The target was RNA polymerase subunit sigma-24, from bacteria.

Target sequence: MPISPSRKQNSPGEVLEQNLELLYRVANRLTGNATKAEDLVSETIEIAFRAWSSFDGKFPKSWLIKILRNQFFQQVRKAKTRNEAPLDDSNEPIEDNFWHAVDKKLEADLILEALDRVSEEYREAIILCDVEELDYAEVAMILEIPPATLRSRLFRGRKILRSKLVAIAAN

Starting binder sequence: MRRRFRRFRFPRRSFRRLLELIRAYQALLEQLEEEGGEPLSPEDEERIRHEFLELFRELYRKERKRR

Structure prediction before any mutation:
Amino acid sequence: MPISPSRKQNSPGEVLEQNLELLYRVANRLTGNATKAEDLVSETIEIAFRAWSSFDGKFPKSWLIKILRNQFFQQVRKAKTRNEAPLDDSNEPIEDNFWHAVDKKLEADLILEALDRVSEEYREAIILCDVEELDYAEVAMILEIPPATLRSRLFRGRKILRSKLVAIAAN
Amino acid sequence: MRRRFRRFRFPRRSFRRLLELIRAYQALLEQLEEEGGEPLSPEDEERIRHEFLELFRELYRKERKRR
């Protein structure tokens, strides 16, 4: 019986099967809409199949998440004008206990609702680091930013998220 | 912290459909390797992948249009 060591990397099917649930979770949380999430995941699969030959085989989870986020932001750009001020990641204080301070009784649904109200770049950082709990180094690699920039972005994003949570609770 | 965000419900039918399509591709590759008695060449895998991509677009687009 032949052994298949001559292939250096997984097929696109194996990589996608191993990560499909993660892609769906991230897509749902980014878009806040099940139909849009399904579209985003299907587009990610199509691109992964088409681009497989140019993929170097390293870090396939990160590669798939990069495809998904690139498609998401392309859709965001088409849906609205991107004339917002640039992200201000400089000079941010070090965050030390944000989730510890969030009320333990708050349901995940309320936090995810507040997250839909956070701008997309901050939202994706929070989704990847706090919701999906990916390694900090892995997320910096996915976003193609320095770790210090990721830390600053997370700090500012979490501050904004807290204000949205307060607004929801202050009815 | 994973338990705080454990599961947002997502559409099970579309997840299952996409998973089934991906698994069908994998099963096709495995069947061809078994029948040939050796791993597919990179060229053969690339050809099969492109054929599957065309099929995926047709099948998936049809299902979405019917909704």

Every structure and every change in binding described here was predicted by computation, and none was measured.

## Variant 1: E33N + E45D

E33→N + E45→D shortened two acidic side chains on the binder. E33, in helix 2, had no persistent contact with the target, and E45, in helix 3, only grazed target P12 and W52. The pair left predicted binding about as it was and was not kept. N33 also stayed clear of the target, while D45 brushed target N10. Both positions probably contributed little in this pose.

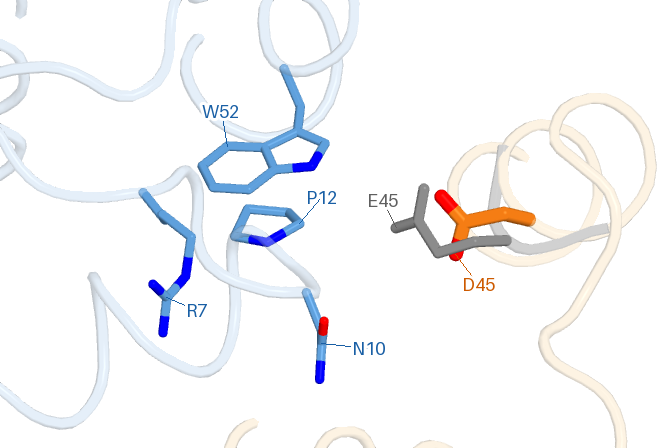
Binder E45→D near target R7, N10, P12 and W52, with the old side chain gray, the new one orange and the target's residues blue. Only one of the repeated predictions is pictured each time, with dashes for its possible hydrogen bonds; some don't hold up in repeat predictions, and the text doesn't count them.

## Variant 2: L53I

L53→I moved the branch point of a helix 3 side chain that rested against target E46 and R50. The computed effect on binding was essentially null, so the starting design stayed. I53 kept both neighbors and added target F49. Either isomer could apparently cover the nonpolar stems of those charged residues.

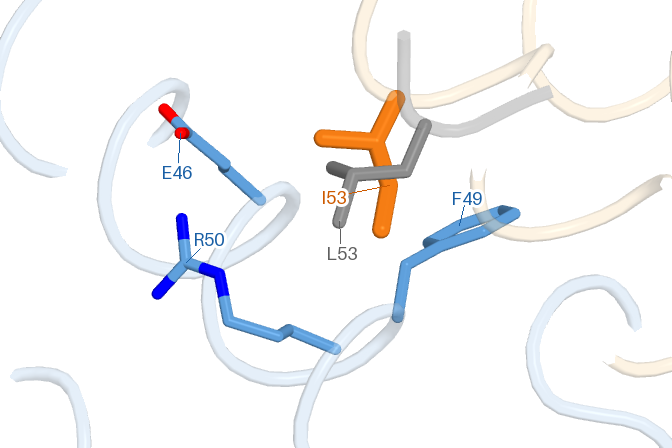
Binder L53→I with target E46, F49 and R50.

## Variant 3: L18M

L18→M altered a helix 2 residue that lay against target Y24 and I45. This was a predicted gain for binding, and the variant became the best design so far. M18 held both contacts and extended to target S42. The longer, unbranched methionine probably followed this largely nonpolar surface more closely than leucine could.

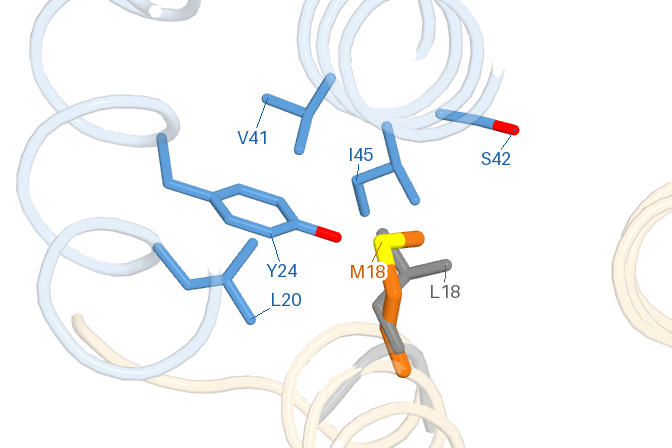
Binder L18→M with target L20, Y24, V41, S42 and I45.

## Variant 4: I22T + F56V

I22→T + F56→V changed both long helices of the binder. I22, in helix 2, sat among target G13, L16, E17 and L20, and F56, in helix 3, touched target I45. The prediction was for greatly reduced binding, and both edits were dropped. The variant could not be placed reliably on the target. Shrinking two hydrophobic residues and making one polar may have hollowed out the interface, though neither edit was tested alone.

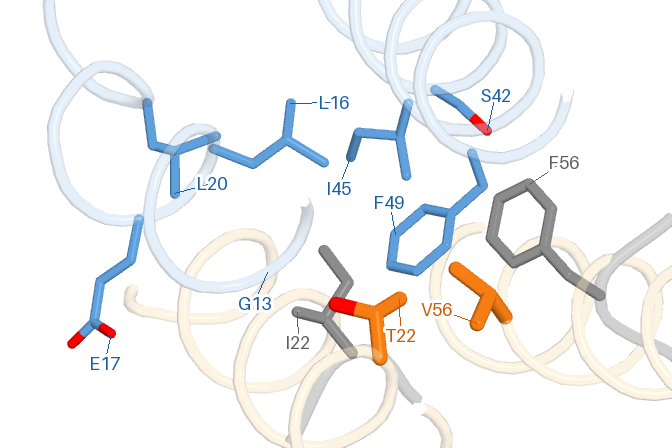
Binder I22→T + F56→V with target G13, L16, E17, L20, S42, I45 and F49.

## Variant 5: Y25V

Y25→V replaced a helix 2 ring that lay across target P12, G13 and F49. The variant was predicted to be a far weaker binder than the best design so far and was discarded. Its position on the target was too uncertain to read contacts from. Glycine leaves an exposed patch that a flat ring can cover, and valine was probably too short to span from there to target F49.

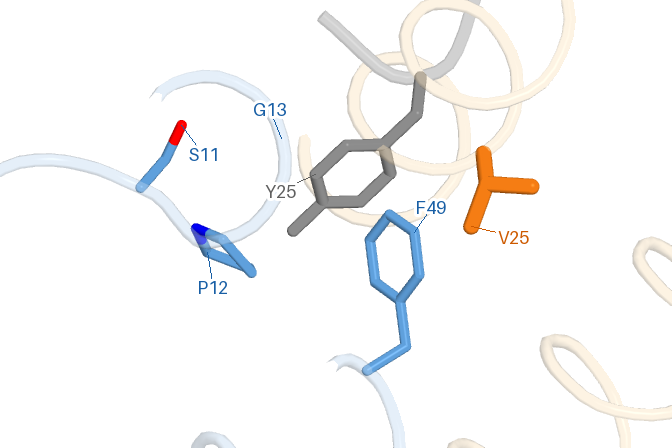
Binder Y25→V with target S11, P12, G13 and F49.

## Variant 6: P39W + R49M

P39→W + R49→M combined a loop edit with one in helix 3. Binder P39 had no lasting target contact, whereas R49 lay against target P12, F49 and W52 and hydrogen-bonded to the backbone of that F49. In the model, the pair left the binder much worse at binding and was rejected. No dependable complex emerged. Methionine could not reproduce arginine's hydrogen bonding, but losing the proline might also have disturbed the turn between the helices.

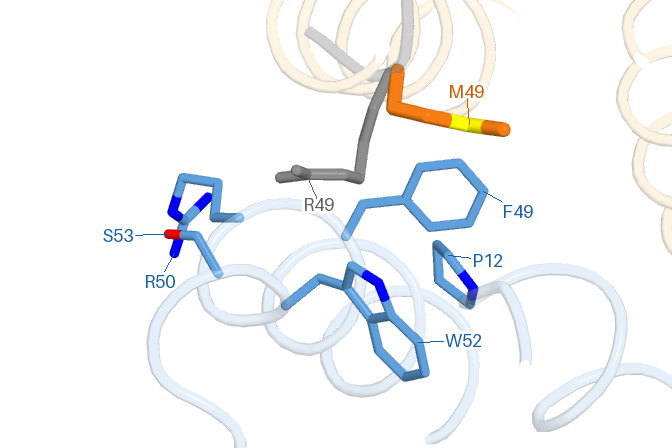
Binder R49→M, laid onto the earlier design's pose, with target P12, F49, R50, W52 and S53.

## Variant 7: F52L

F52→L removed an aromatic ring from helix 3, where its only target partner was F49. The edit sharply weakened predicted binding and was not retained. The model could not settle on a bound arrangement. Leucine is still hydrophobic, so the ring's size and shape probably mattered, either against target F49 or in bracing the binder's own helices.

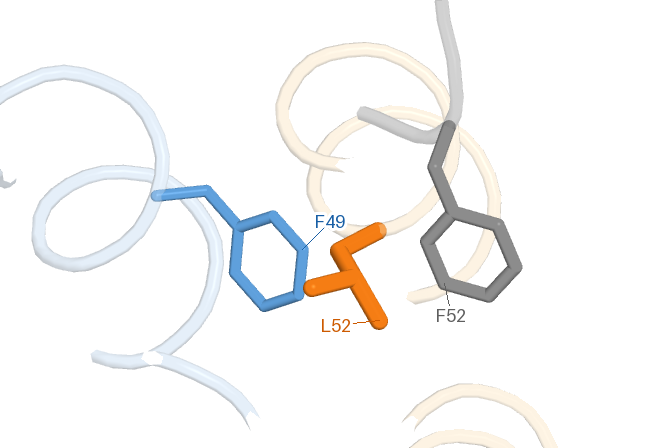
Binder F52→L, laid onto the earlier design's pose, with target F49.

## Variant 8: R4W + Q26N

R4→W + Q26→N changed helices 1 and 2. Binder R4 touched target I111 and hydrogen-bonded to the backbone of D103. Binder Q26 lay on target G13 and E14, with hydrogen bonds to S11 and the E14 backbone. The computed effect was favorable, and both edits entered the best design so far, alongside M18.

W4 rested against target W99, D103 and I111. N26 hydrogen-bonded to the backbones of target G13 and E14, and also to E17. The indole may have suited its partly hydrophobic patch, and the shorter amide may have fitted closer to the start of the target helix, but this variant could not separate the two.

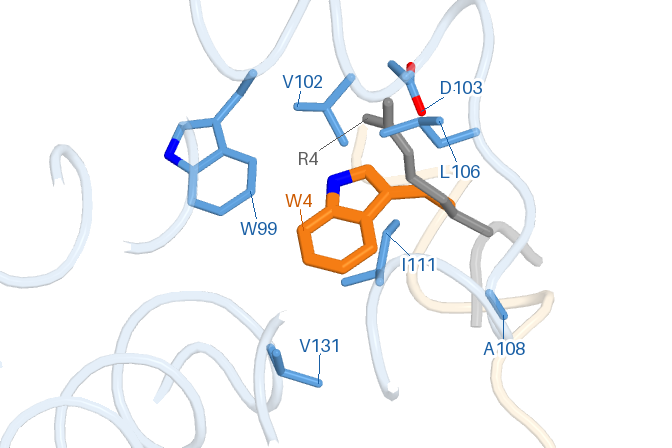
Binder R4→W with target W99, V102, D103, L106, A108, I111 and V131.

## Variant 9: L53Y

L53→Y put a ring at the helix 3 position that touched target E46 and R50. For predicted binding this was a non-event, and leucine stayed. Y53 met the same two residues. Together with the isoleucine result, this suggested a site with room for several bulky side chains and no clear preference among them.

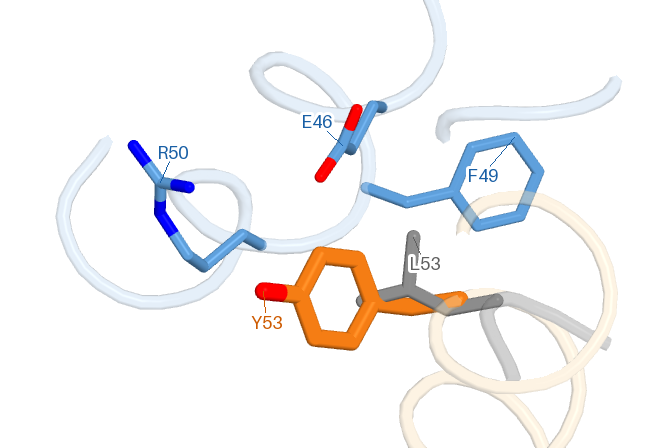
Binder L53→Y with target E46, F49 and R50.

## Variant 10: Y25F

Y25→F removed only the hydroxyl from the helix 2 ring, which by then contacted target G13 and F49. The prediction was for reduced binding, so tyrosine was retained. F25 touched the same residues, and Y25 had shown no hydrogen bond to the target, so the local contacts did not explain the loss. The milder decline than with valine suggested that the ring supplied much, but not all, of tyrosine's value.

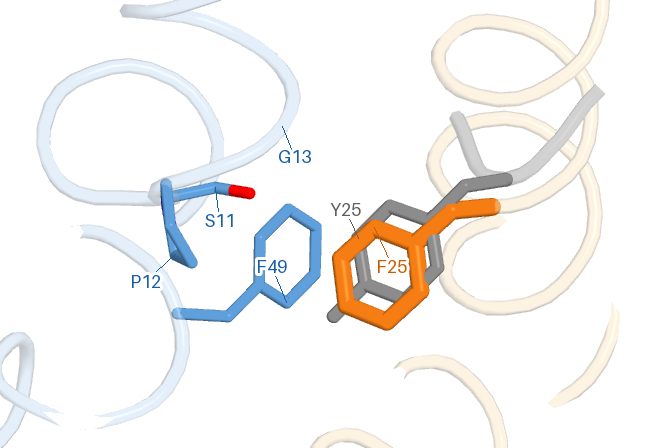
Binder Y25→F with target S11, P12, G13 and F49.

## Variant 11: E33Q

E33→Q neutralized a helix 2 residue that, in the best design so far, formed a salt bridge with target R7. The variant was about level with that design in predicted binding and was set aside. Q33 made no regular contact, and a bridge from binder E45 to the same arginine also disappeared. These peripheral charge pairs were probably worth little.

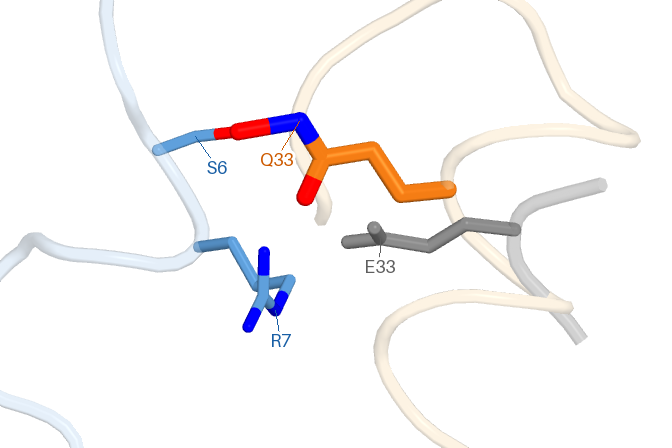
Binder E33→Q with target S6 and R7.

## Variant 12: R49I

R49→I changed the helix 3 residue that then lay against target P12, F49 and W52. In the model, this left the binder worse at binding, and arginine stayed. I49 reached only target F49. Arginine's length and flat charged tip, which can lie against aromatic rings, probably mattered more than hydrophobicity. That reading also fitted the earlier paired edit that included methionine.

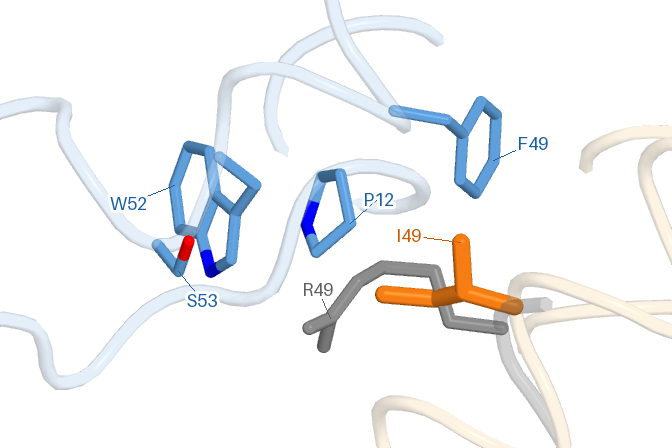
Binder R49→I with target P12, F49, W52 and S53.

## Variant 13: P11L

P11→L altered the loop before helix 2, where the binder's proline touched target A34. Predicted binding was left roughly as it was, and the edit was not adopted. L11 leaned on target Y24 and N28 instead, while nearby binder F8 lost contact with target A108 and L112. The loop seemed to have traded one set of contacts for another.

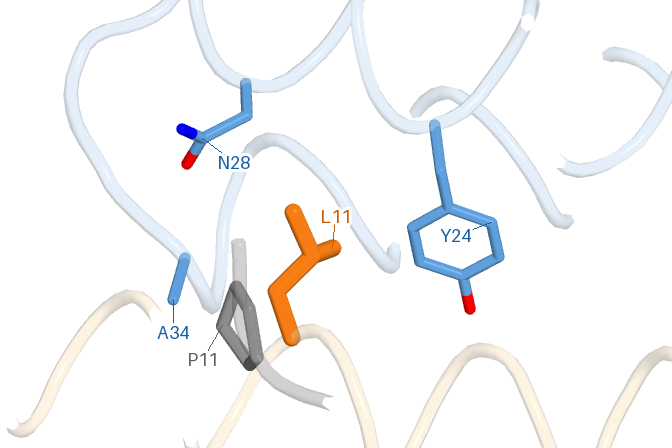
Binder P11→L with target Y24, N28 and A34.

## Variant 14: W4D + E45D

W4→D + E45→D placed aspartate in helices 1 and 3. Binder W4 had rested on target W99, D103 and I111, and binder E45 had formed a salt bridge with target R7. The computed effect was close to null, and neither edit was kept. D4 merely skimmed target A108, and D45 had no stable partner. Losing the indole so cheaply hinted that N26 mattered more in variant 8, although no single edit confirmed it.

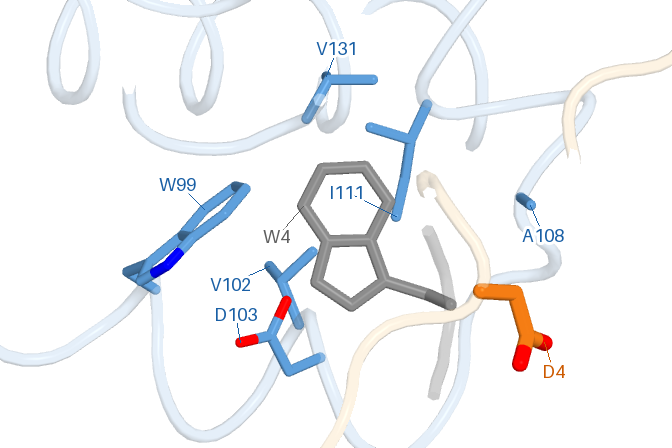
Binder W4→D with target W99, V102, D103, A108, I111 and V131.

## Variant 15: E33R

E33→R reversed the charge of the helix 2 residue paired with target R7. It made no real difference to predicted binding, and glutamate stayed. R33 only brushed target E14. With acidic, neutral and basic residues all tolerated, the salt bridge appeared dispensable.

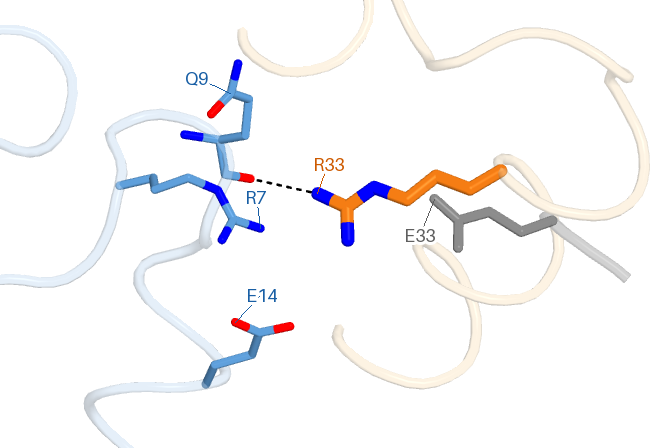
Binder E33→R with target R7, Q9 and E14.

## Variant 16: F15Y

F15→Y added a hydroxyl to a helix 2 ring lying against target L20, E21 and Y24. The prediction was for enhanced binding, and the variant became the best design so far. Y15 kept the same neighbors and showed no new hydrogen bond to the target. Elsewhere, salt bridges formed from binder R12 to target E21 and from binder R57 to target E46. A polar ring edge may have suited the neighboring glutamate, but the cause remained uncertain.

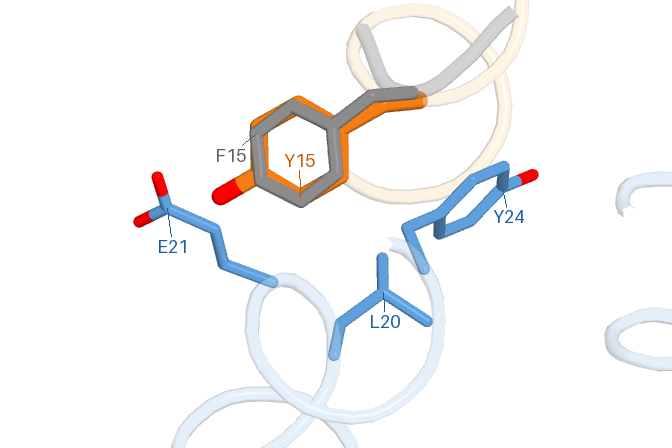
Binder F15→Y with target L20, E21 and Y24.

## Variant 17: S14T + L53I

S14→T + L53→I introduced branching next to the backbone in helices 2 and 3. Binder S14 hydrogen-bonded through its backbone to target Y24, and L53 touched target E46 and R50. The variant was predicted to be a weaker binder than the best design so far and was dropped.

T14 lost the bond to target Y24 and hydrogen-bonded to E38 instead, while I53 touched target F49 and R50. The bridge from binder R12 to target E21 also vanished. Because L53→I alone had been neutral, threonine was the likelier cause, though that earlier test used a different background.

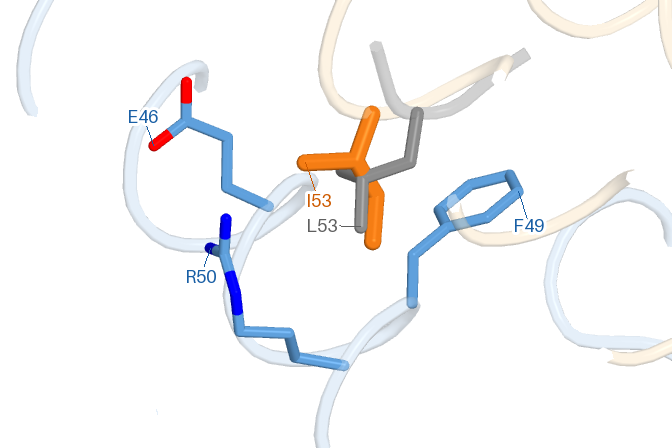
Binder L53→I with target E46, F49 and R50.

## What the predictions favored

The best design overall was variant 16, carrying R4→W + F15→Y + L18→M + Q26→N. Its interface was modelled with confidence, and it was predicted to bind far better than the starting design.

Final binder sequence: MRRWFRRFRFPRRSYRRMLELIRAYNALLEQLEEEGGEPLSPEDEERIRHEFLELFRELYRKERKRR

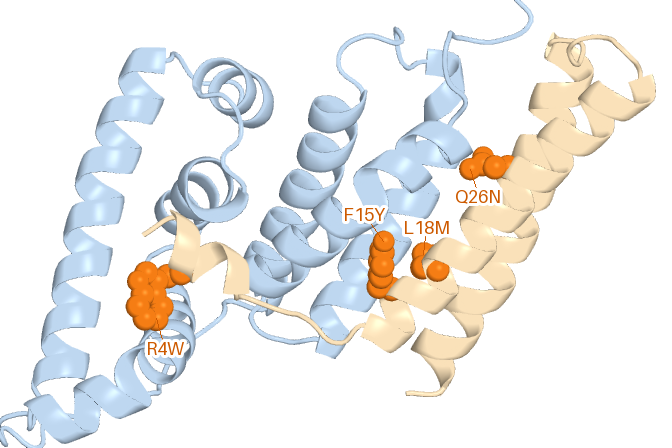
The whole final complex, with the target pale blue, the binder pale orange and the side chains that differ from the start as orange spheres.

The predictions were most demanding around target F49. They favored tyrosine at binder position 25, covering target G13, phenylalanine at 52, and a long arginine at 49 that also reached target P12 and W52. Along target L20, Y24 and I45, they favored tyrosine at binder position 15 and a flexible methionine at 18. Hydrophobic bulk at binder positions 22 and 56, a short hydrogen-bonding amide at 26 and serine at 14 also looked worth keeping, on the weaker evidence of paired edits.

Binder positions 4, 11, 33, 45 and 53 tolerated the replacements tried, and pairing charges with target R7 brought no evident benefit. Binder F5, F8 and F10 made extensive contacts but were never edited, so their needs remained unknown. Above all, the predictions argued against trading the binder's rings at 25 and 52, or its arginine at 49, for smaller aliphatic side chains, and even against removing the hydroxyl of binder Y25.